Biochemist: The target is the DUF2653 domain-containing protein from Peribacillus deserti: MEILFNEQDLIDSLCVYTSLRENIPPEQVQADLGYDQEYGFSASSLAYGRTLRFDEQDMIDAVADYLQEYHQFRPDSLHVKFSYLEEDGIAAVIQVNNSY

The starting nanobody, numbered sequentially, is: QVQLVETGGGLVQTGGSLRLSCKASGRTSSIDKMGWFRQAPGKERDFVAKIRWSGGSTTYADSVKGRFTISRDNASNMVYLLMNNLKPEDTAVYYCAATPFGDIGPYPSDDNAYWGQGTQVTVSS

Folding the sequences together gives this model.
Amino acid sequence: MEILFNEQDLIDSLCVYTSLRENIPPEQVQADLGYDQEYGFSASSLAYGRTLRFDEQDMIDAVADYLQEYHQFRPDSLHVKFSYLEEDGIAAVIQVNNSY
Amino acid sequence: QVQLVETGGGLVQTGGSLRLSCKASGRTSSIDKMGWFRQAPGKERDFVAKIRWSGGSTTYADSVKGRFTISRDNASNMVYLLMNNLKPEDTAVYYCAATPFGDIGPYPSDDNAYWGQGTQVTVSS
């Protein structure tokens, strides 16, 4: 099974990730996505004048937590792959590898 | 609530090796990532390497890839930086850092990291 996260889905996952970890209402969090050729995918969140930075594995953890929290997927059954397309921005494909 | 103490710095000739150590104490169960930074005289503090506490994944600055290795000792709350093939441009004060949440580098979060006092590494030609 594959799940597609567009740019807004990824932003939402980071807002929730920041909200739960920092005990901040998610509507008070602004998240942005980035790509850097040397270090790859990254993100940031801004809340109460404070910026948190996230590397690619942090973004994977945010997606996994989001899917577990709202859709009850097991994190170890997920394989997340990010992409950058000029027309669509940053997106992710999540492969769910269930064992029977 | 986390204290970090670096050791292992010193004077070494070009081509030589050193191993830096960082001992974490206090509320160490909250640490998510640890890493190393360096600051040469008159320059900004630069990212060197980081290691994620869960899973042990590592990231290196391009300038040190293939020469430096970051590692963690699970038994002792220690993080190490093995520095091989040292060059004069590696001369700096090396700082250990830890964060409970978010990234510590190369794009560090605001006011989210604990820092050690630093240890001097000097590489002579």
């Amino acid at each position: 099974m594959e799940i597609l996260f567009n740019e807004q889905d990824l932003i939402d996952s980071l807002c929730v990730y920041t909200s739960l970890r920092e005990n901040i209402p998610p509507e008070q969090v602004q998240a942005d996505l980035g790509y850097d050729q040397e270090y790859g995918f990254s993100a940031s969140s801004l809340a109460y004048g404070r910026t948190l930075r996230f590397d690619e594995q942090d973004m994977i953890d945010a997606v996994a937590d989001y899917l577990q929290e709202y859709h009850q997927f097991r994190p170890d059954s997920l394989h997340v792959k990010f992409s950058y397309l000029e027309e669509d921005g940053i997106a992710a494909v999540i492969q769910v590898n269930n064992s029977y | 609530q986390v204290q970090l103490v670096e050791t292992g710095g010193g004077l070494v000739q070009t081509g030589g090796s050193l191993r830096l150590s960082c001992k974490a104490s206090g509320r160490t169960s909250s640490i998510d990532k640890m890493g190393w930074f360096r600051q040469a005289p008159g320059k900004e503090r630069d990212f060197v390497a980081k290691i994620r506490w869960s899973g042990g994944s590592t990231t290196y600055a391009d300038s040190v890839k293939g020469r430096f290795t970051i590692s963690r000792d699970n038994a002792s709350n220690m993080v190490y930086l093995l520095m091989n093939n040292l060059k004069p441009e590696d001369t700096a004060v090396y700082y250990c850092a830890a964060t409970p949440f978010g990234d510590i580098g190369p794009y560090p979060s605001d006011d989210n990291a604990y820092w050690g006092q630093g240890t001097q590494v000097t590489v002579s030609s």

Structural biologist: All structures and binding effects here are computed, with none tested experimentally.

Biochemist: What happens with G55R in CDR2 and D103E in CDR3?

Structural biologist: Gly55 has no steady contact, while Asp103 lies against the target's Arg53, Phe54 and Asp55, close to the like charges of Asp55 and Asp58. The variant scores above the start and becomes the working design. The pose shifts: Arg55 forms a salt bridge with target Asp65, hydrogen-bonds to Gln68 and rests on Asp61, Ala64 and Pro75. Glu103 pairs with target Arg53, whose backbone now bonds to binder Gly102 instead. Better charge matching probably helps, though the mutations share the credit.

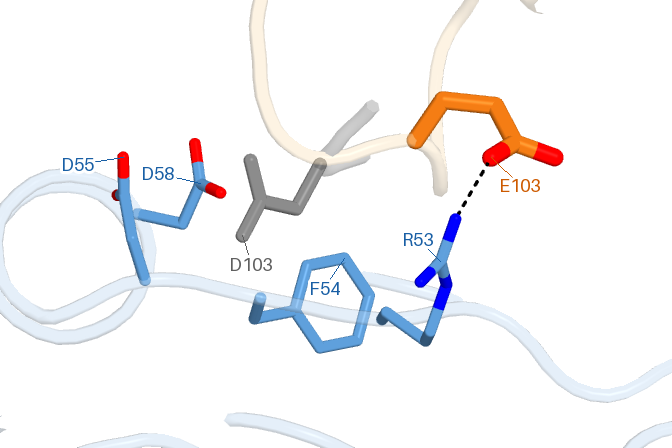
D103E near target Arg53, Phe54, Asp55 and Asp58, with the old side chain gray, the new orange and target residues blue. Throughout, dashed lines are the polar contacts of just the one model drawn; the text goes by what most predictions agree on, which may be fewer bonds.

Biochemist: What about W53L and S54T in CDR2, with Y107D in CDR3?

Structural biologist: Ser54 grazes target Arg21, and the other two make no steady contact. The predicted effect is positive, so all three join the working design. Thr54 hydrogen-bonds to Arg21, while Leu53 and Asp107 stay uninvolved. That bond may explain the gain, but no mutation is isolated.

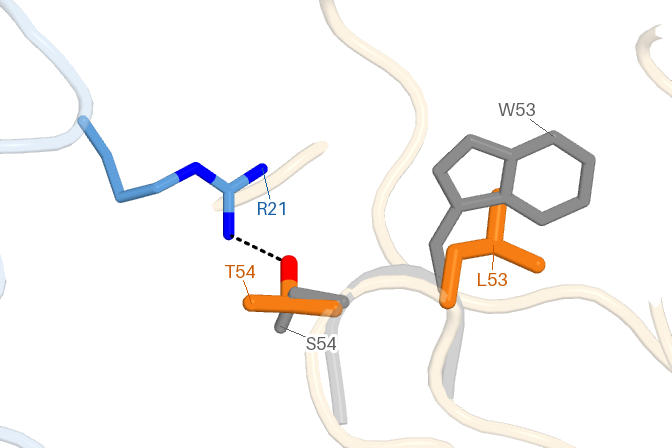
S54T and W53L with target Arg21.

Biochemist: And R52T, in CDR2?

Structural biologist: Arg52 forms salt bridges with target Asp55 and Asp58 and leans on Gln57. The mutation is predicted to destabilize the complex. Threonine only brushes Gln57 and Asp61, and binder Glu103 loses its salt bridge. The shorter side chain probably covers too little of this helix.

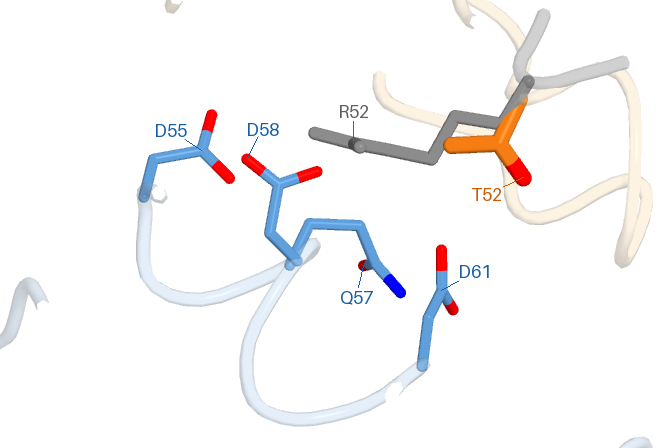
R52T with target Asp55, Gln57, Asp58 and Asp61.

Biochemist: How does I31D in CDR1 fare with E103T?

Structural biologist: Ile31 has no steady partner, and Glu103 pairs with target Arg53. This variant scores below the working design. Asp31 hardly reaches target Arg21, and Thr103 just skims Arg53. Losing the charge pair may matter, though either mutation could be responsible.

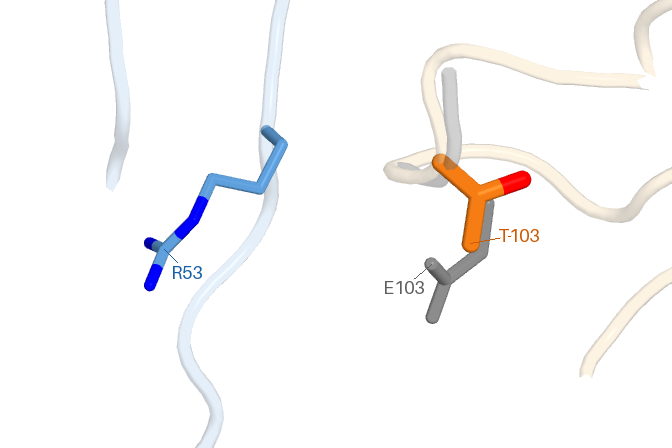
E103T with target Arg53.

Biochemist: Suppose D32G in CDR1 comes with R52S.

Structural biologist: Asp32 pairs with target Arg21 but sits near negative Asp58, and Arg52 bridges to Asp55 and Asp58. The predicted effect is negative. Gly32 makes only glancing contact with Arg21. Ser52 and Thr54 gain hydrogen bonds to target Asp61 and Tyr17 respectively, but Phe101 loses target Thr18 and Glu103 its salt bridge. The new bonds apparently cannot make up for the lost contacts.

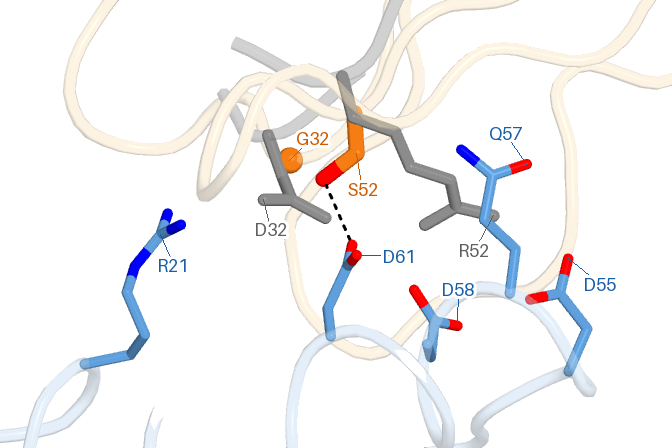
R52S and D32G with target Arg21, Asp55, Gln57, Asp58 and Asp61.

Biochemist: What does R55D do?

Structural biologist: Arg55 lies along the target helix, engaging Asp61, Ala64, Asp65 and Gln68. The variant scores far below the working design, and no reliable pose emerges. Aspartate would bring a negative charge toward two target carboxylates, so repulsion and lost reach are likely causes.

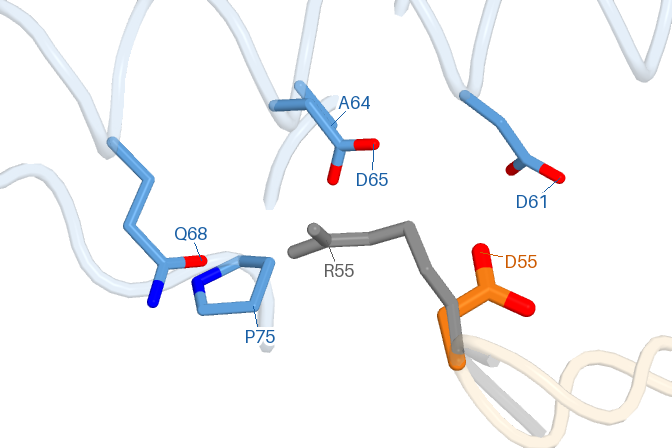
R55D overlaid on the earlier pose, with target Asp61, Ala64, Asp65, Gln68 and Pro75.

Biochemist: And I31L with G102Y in CDR3?

Structural biologist: Ile31 has no steady contact, while Gly102 bonds backbone to backbone with target Arg53. The pair is predicted to destabilize the complex severely, leaving its arrangement uncertain. Tyrosine may crowd the close approach to that strand, although Leu31's part is unknown.

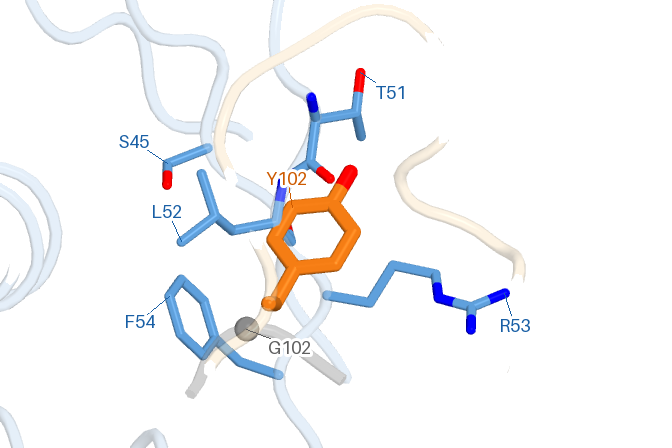
G102Y overlaid on the earlier pose, with target Ser45, Thr51, Leu52, Arg53 and Phe54.

Biochemist: What comes of R52K with F101L in CDR3?

Structural biologist: Arg52 has its aspartate partners, and Phe101 nestles among target Tyr17, Thr18, Arg21, Glu22, Leu52 and Phe54. The predicted effect is strongly negative, with no dependable pose. Charge and hydrophobicity are preserved, so shape may be the issue, perhaps leucine underfilling the ring's site.

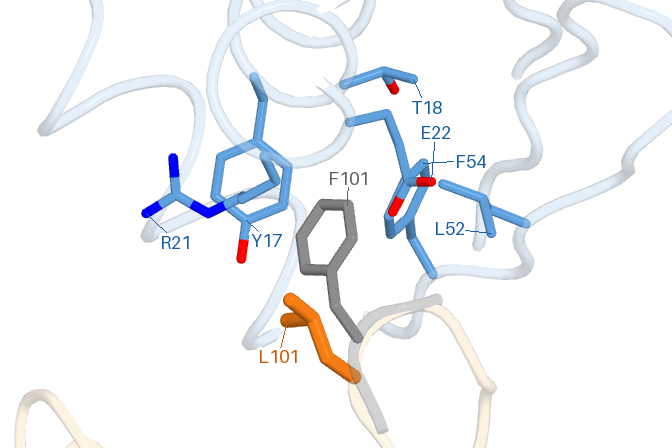
F101L with target Tyr17, Thr18, Arg21, Glu22, Leu52 and Phe54.

Biochemist: How about D32Y and K33N in CDR1, plus R52K?

Structural biologist: Asp32 pairs with target Arg21, Lys33 with Asp58, and Arg52 with Asp55 and Asp58. This scores far below the working design and cannot be placed confidently. Disturbing several neighboring charge pairs at once may be the cause.

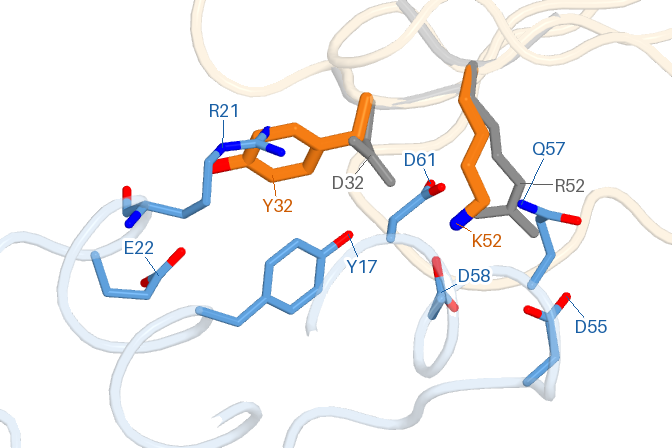
R52K and D32Y overlaid on the earlier pose, with target Tyr17, Arg21, Glu22, Asp55, Gln57, Asp58 and Asp61.

Biochemist: What about F101G alone?

Structural biologist: Phe101 sits between the target's Tyr17 helix and Leu52 strand. Its replacement is predicted to destabilize the complex greatly, and no convincing pose remains. Glycine removes the ring and loosens the loop, so this single mutation suggests that Phe101 is an anchor.

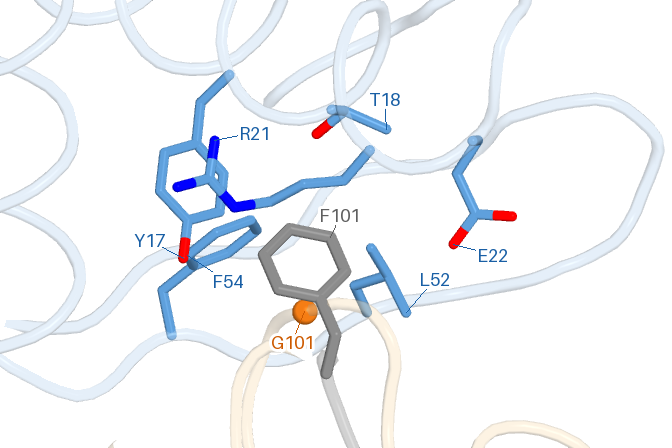
F101G with target Tyr17, Thr18, Arg21, Glu22, Leu52 and Phe54.

Biochemist: And K33L with G102I?

Structural biologist: Lys33 pairs with target Asp58, and Gly102 holds the backbone of Arg53. The predicted effect is negative. The nanobody adopts a different pose, with its Leu33 on target Tyr39. Ile102 bonds to the backbone of the target's own Leu33 and contacts Gly34, Tyr35 and Tyr84. As with tyrosine, a side chain at 102 may not fit the previous arrangement.

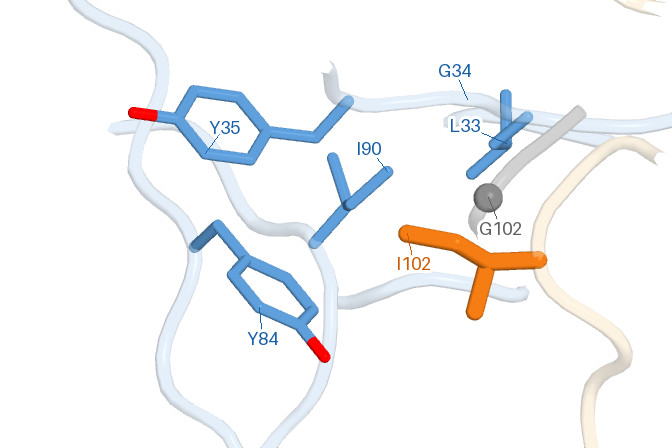
G102I, with the old binder overlaid on the new pose, beside target Leu33, Gly34, Tyr35, Tyr84 and Ile90.

Biochemist: What if D32Y accompanies R52L?

Structural biologist: Asp32 bridges to target Arg21, and Arg52 to Asp55 and Asp58. The variant scores far below the working design, without a trustworthy pose. Both variants carrying Tyr32 fare this way, so its bulk is suspect, but both also change position 52.

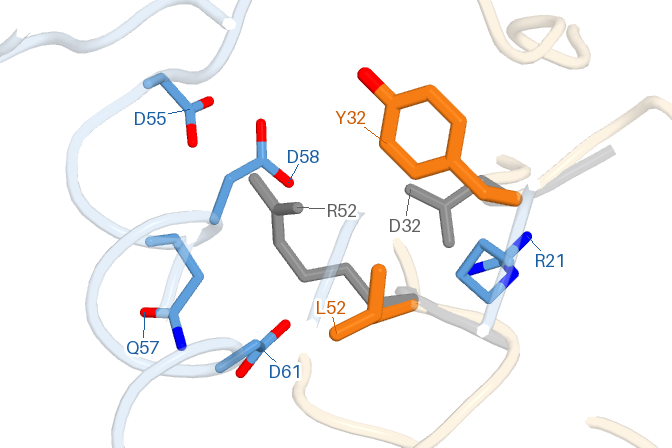
D32Y and R52L overlaid on the earlier pose, with target Arg21, Asp55, Gln57, Asp58 and Asp61.

Biochemist: What does K33P do?

Structural biologist: Lys33 offers its positive charge to target Asp58. The mutation is predicted to destabilize the complex. Proline makes no steady contact, binder Arg52 gives up target Asp55 while gaining Tyr17, and Arg55 loses Gln68. Both the missing charge and a constrained backbone could contribute.

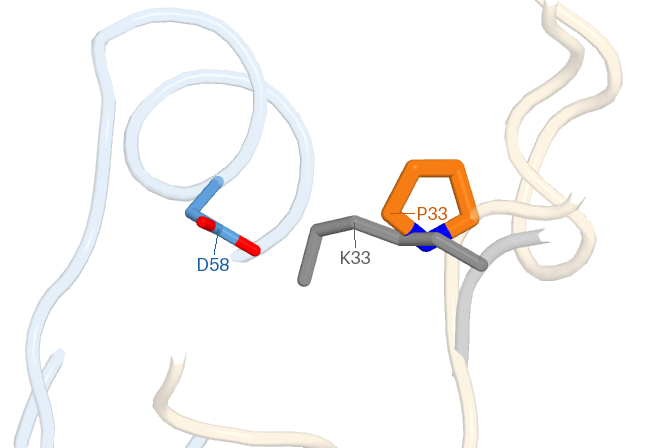
K33P with target Asp58.

Biochemist: And F101R with E103Q?

Structural biologist: Phe101 occupies its site by target Tyr17 and Phe54, and Glu103 pairs with Arg53. The predicted effect is strongly negative, and the pose is unresolved. Arginine would put a charge in a partly hydrophobic site beside target Arg21, while glutamine cannot form a salt bridge. Either could hurt.

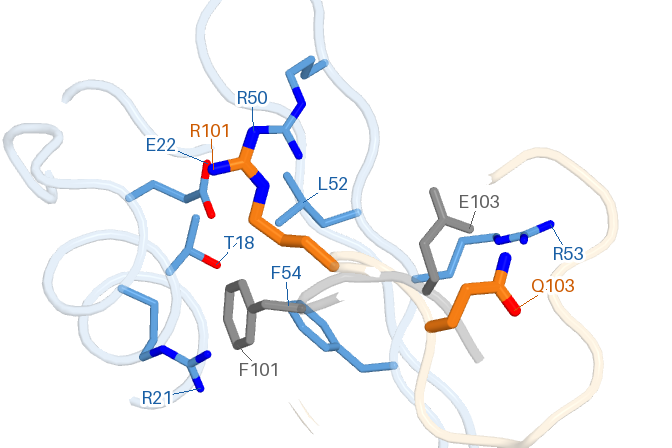
F101R and E103Q overlaid on the earlier pose, with target Thr18, Arg21, Glu22, Arg50, Leu52, Arg53 and Phe54.

Biochemist: How does D32E compare?

Structural biologist: Asp32 pairs with target Arg21, near Asp58. The variant scores about level with the working design, which stays unchanged. Glu32 loses that pairing and lies near target Asp61, and Glu103's salt bridge disappears too. Neither bridge, then, seems essential.

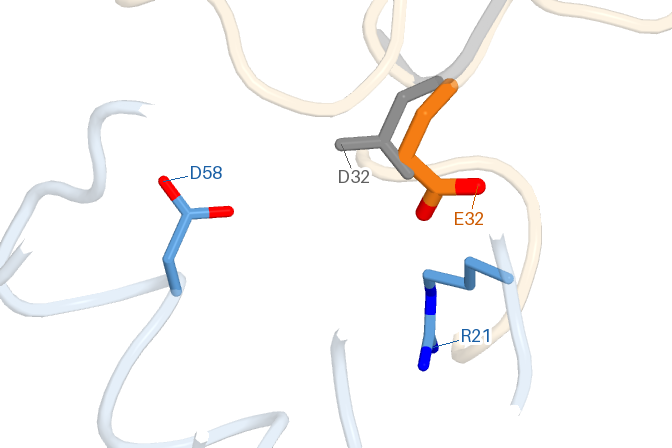
D32E with target Arg21 and Asp58.

Biochemist: What about R52F?

Structural biologist: Arg52 bridges to target Asp55 and Asp58 and rests on Gln57. This mutation is predicted to stabilize the complex, and it enters the working design. Phe52 lies against Gln57 and Asp58 with no salt bridge. Given the threonine result, covering this surface with a broad, flat side chain may matter more than charge.

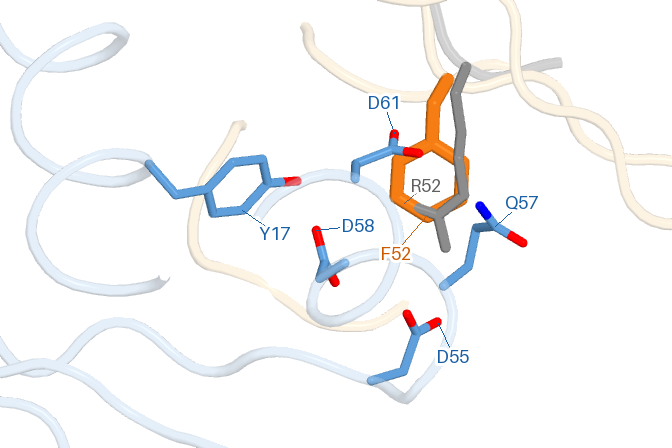
R52F with target Tyr17, Asp55, Gln57, Asp58 and Asp61.

Biochemist: And T54S, R55Y and F101G together?

Structural biologist: Thr54 rests on target Arg21, Arg55 engages Asp65 and Gln68, and Phe101 fills its site by Phe54. The variant scores far below the working design, with no credible pose. F101G alone does as much in the earlier design, so this says little about the other two.

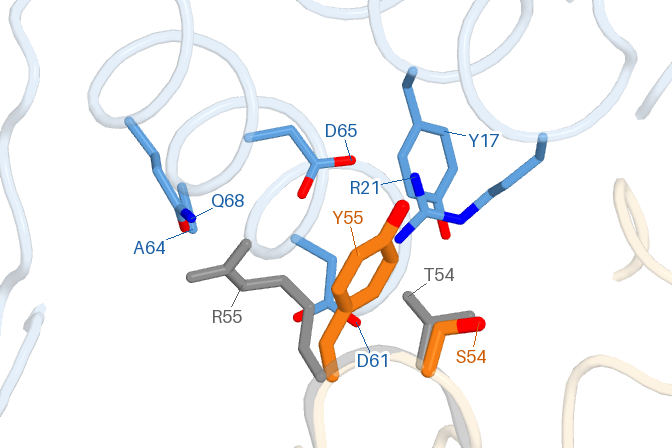
R55Y and T54S overlaid on the earlier pose, with target Tyr17, Arg21, Asp61, Ala64, Asp65 and Gln68.

Biochemist: Which design comes out best overall?

Structural biologist: The one carrying R52F, W53L, S54T, G55R, Y107D and D103E. It scores far above the start, and its predicted interface is moderately confident: QVQLVETGGGLVQTGGSLRLSCKASGRTSSIDKMGWFRQAPGKERDFVAKIFLTRGSTTYADSVKGRFTISRDNASNMVYLLMNNLKPEDTAVYYCAATPFGEIGPDPSDDNAYWGQGTQVTVSS

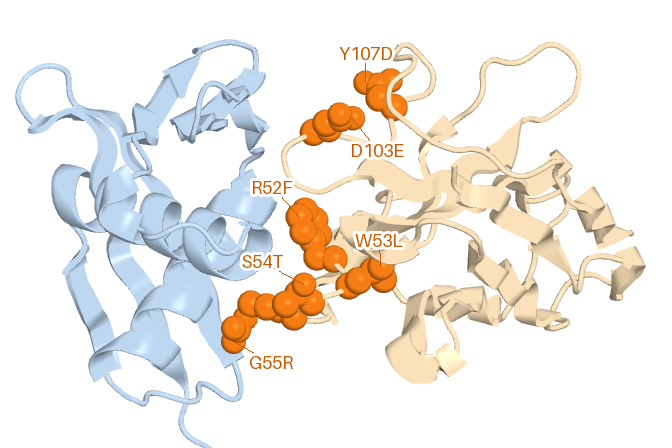
The final complex, with the target pale blue, the binder pale orange and side chains differing from the start as orange spheres.

Biochemist: So what does this target want from a binder?

Structural biologist: The predictions favor phenylalanine at binder position 101, between the target's Tyr17 helix and Leu52 strand, and a long, positive side chain at 55, reaching target Asp65 and Gln68. At 52 they prefer an aromatic ring over target Gln57 and Asp58. These have the clearest support from single mutations.

Around them, binder Gly102 pairs with the backbone of target Arg53, Ile104 covers Arg53 through Asp55, and Thr54 meets Arg21. Binder Lys50 pairs with target Asp55, and Ser57 hydrogen-bonds to Gln57 and Asp61, though positions 50, 57 and 104 are never varied.

The predictions argue against an acid at 55, losing the ring at 101, a small side chain at 52 and proline at 33. Less certainly, they also disfavor bulk at 102 or 32.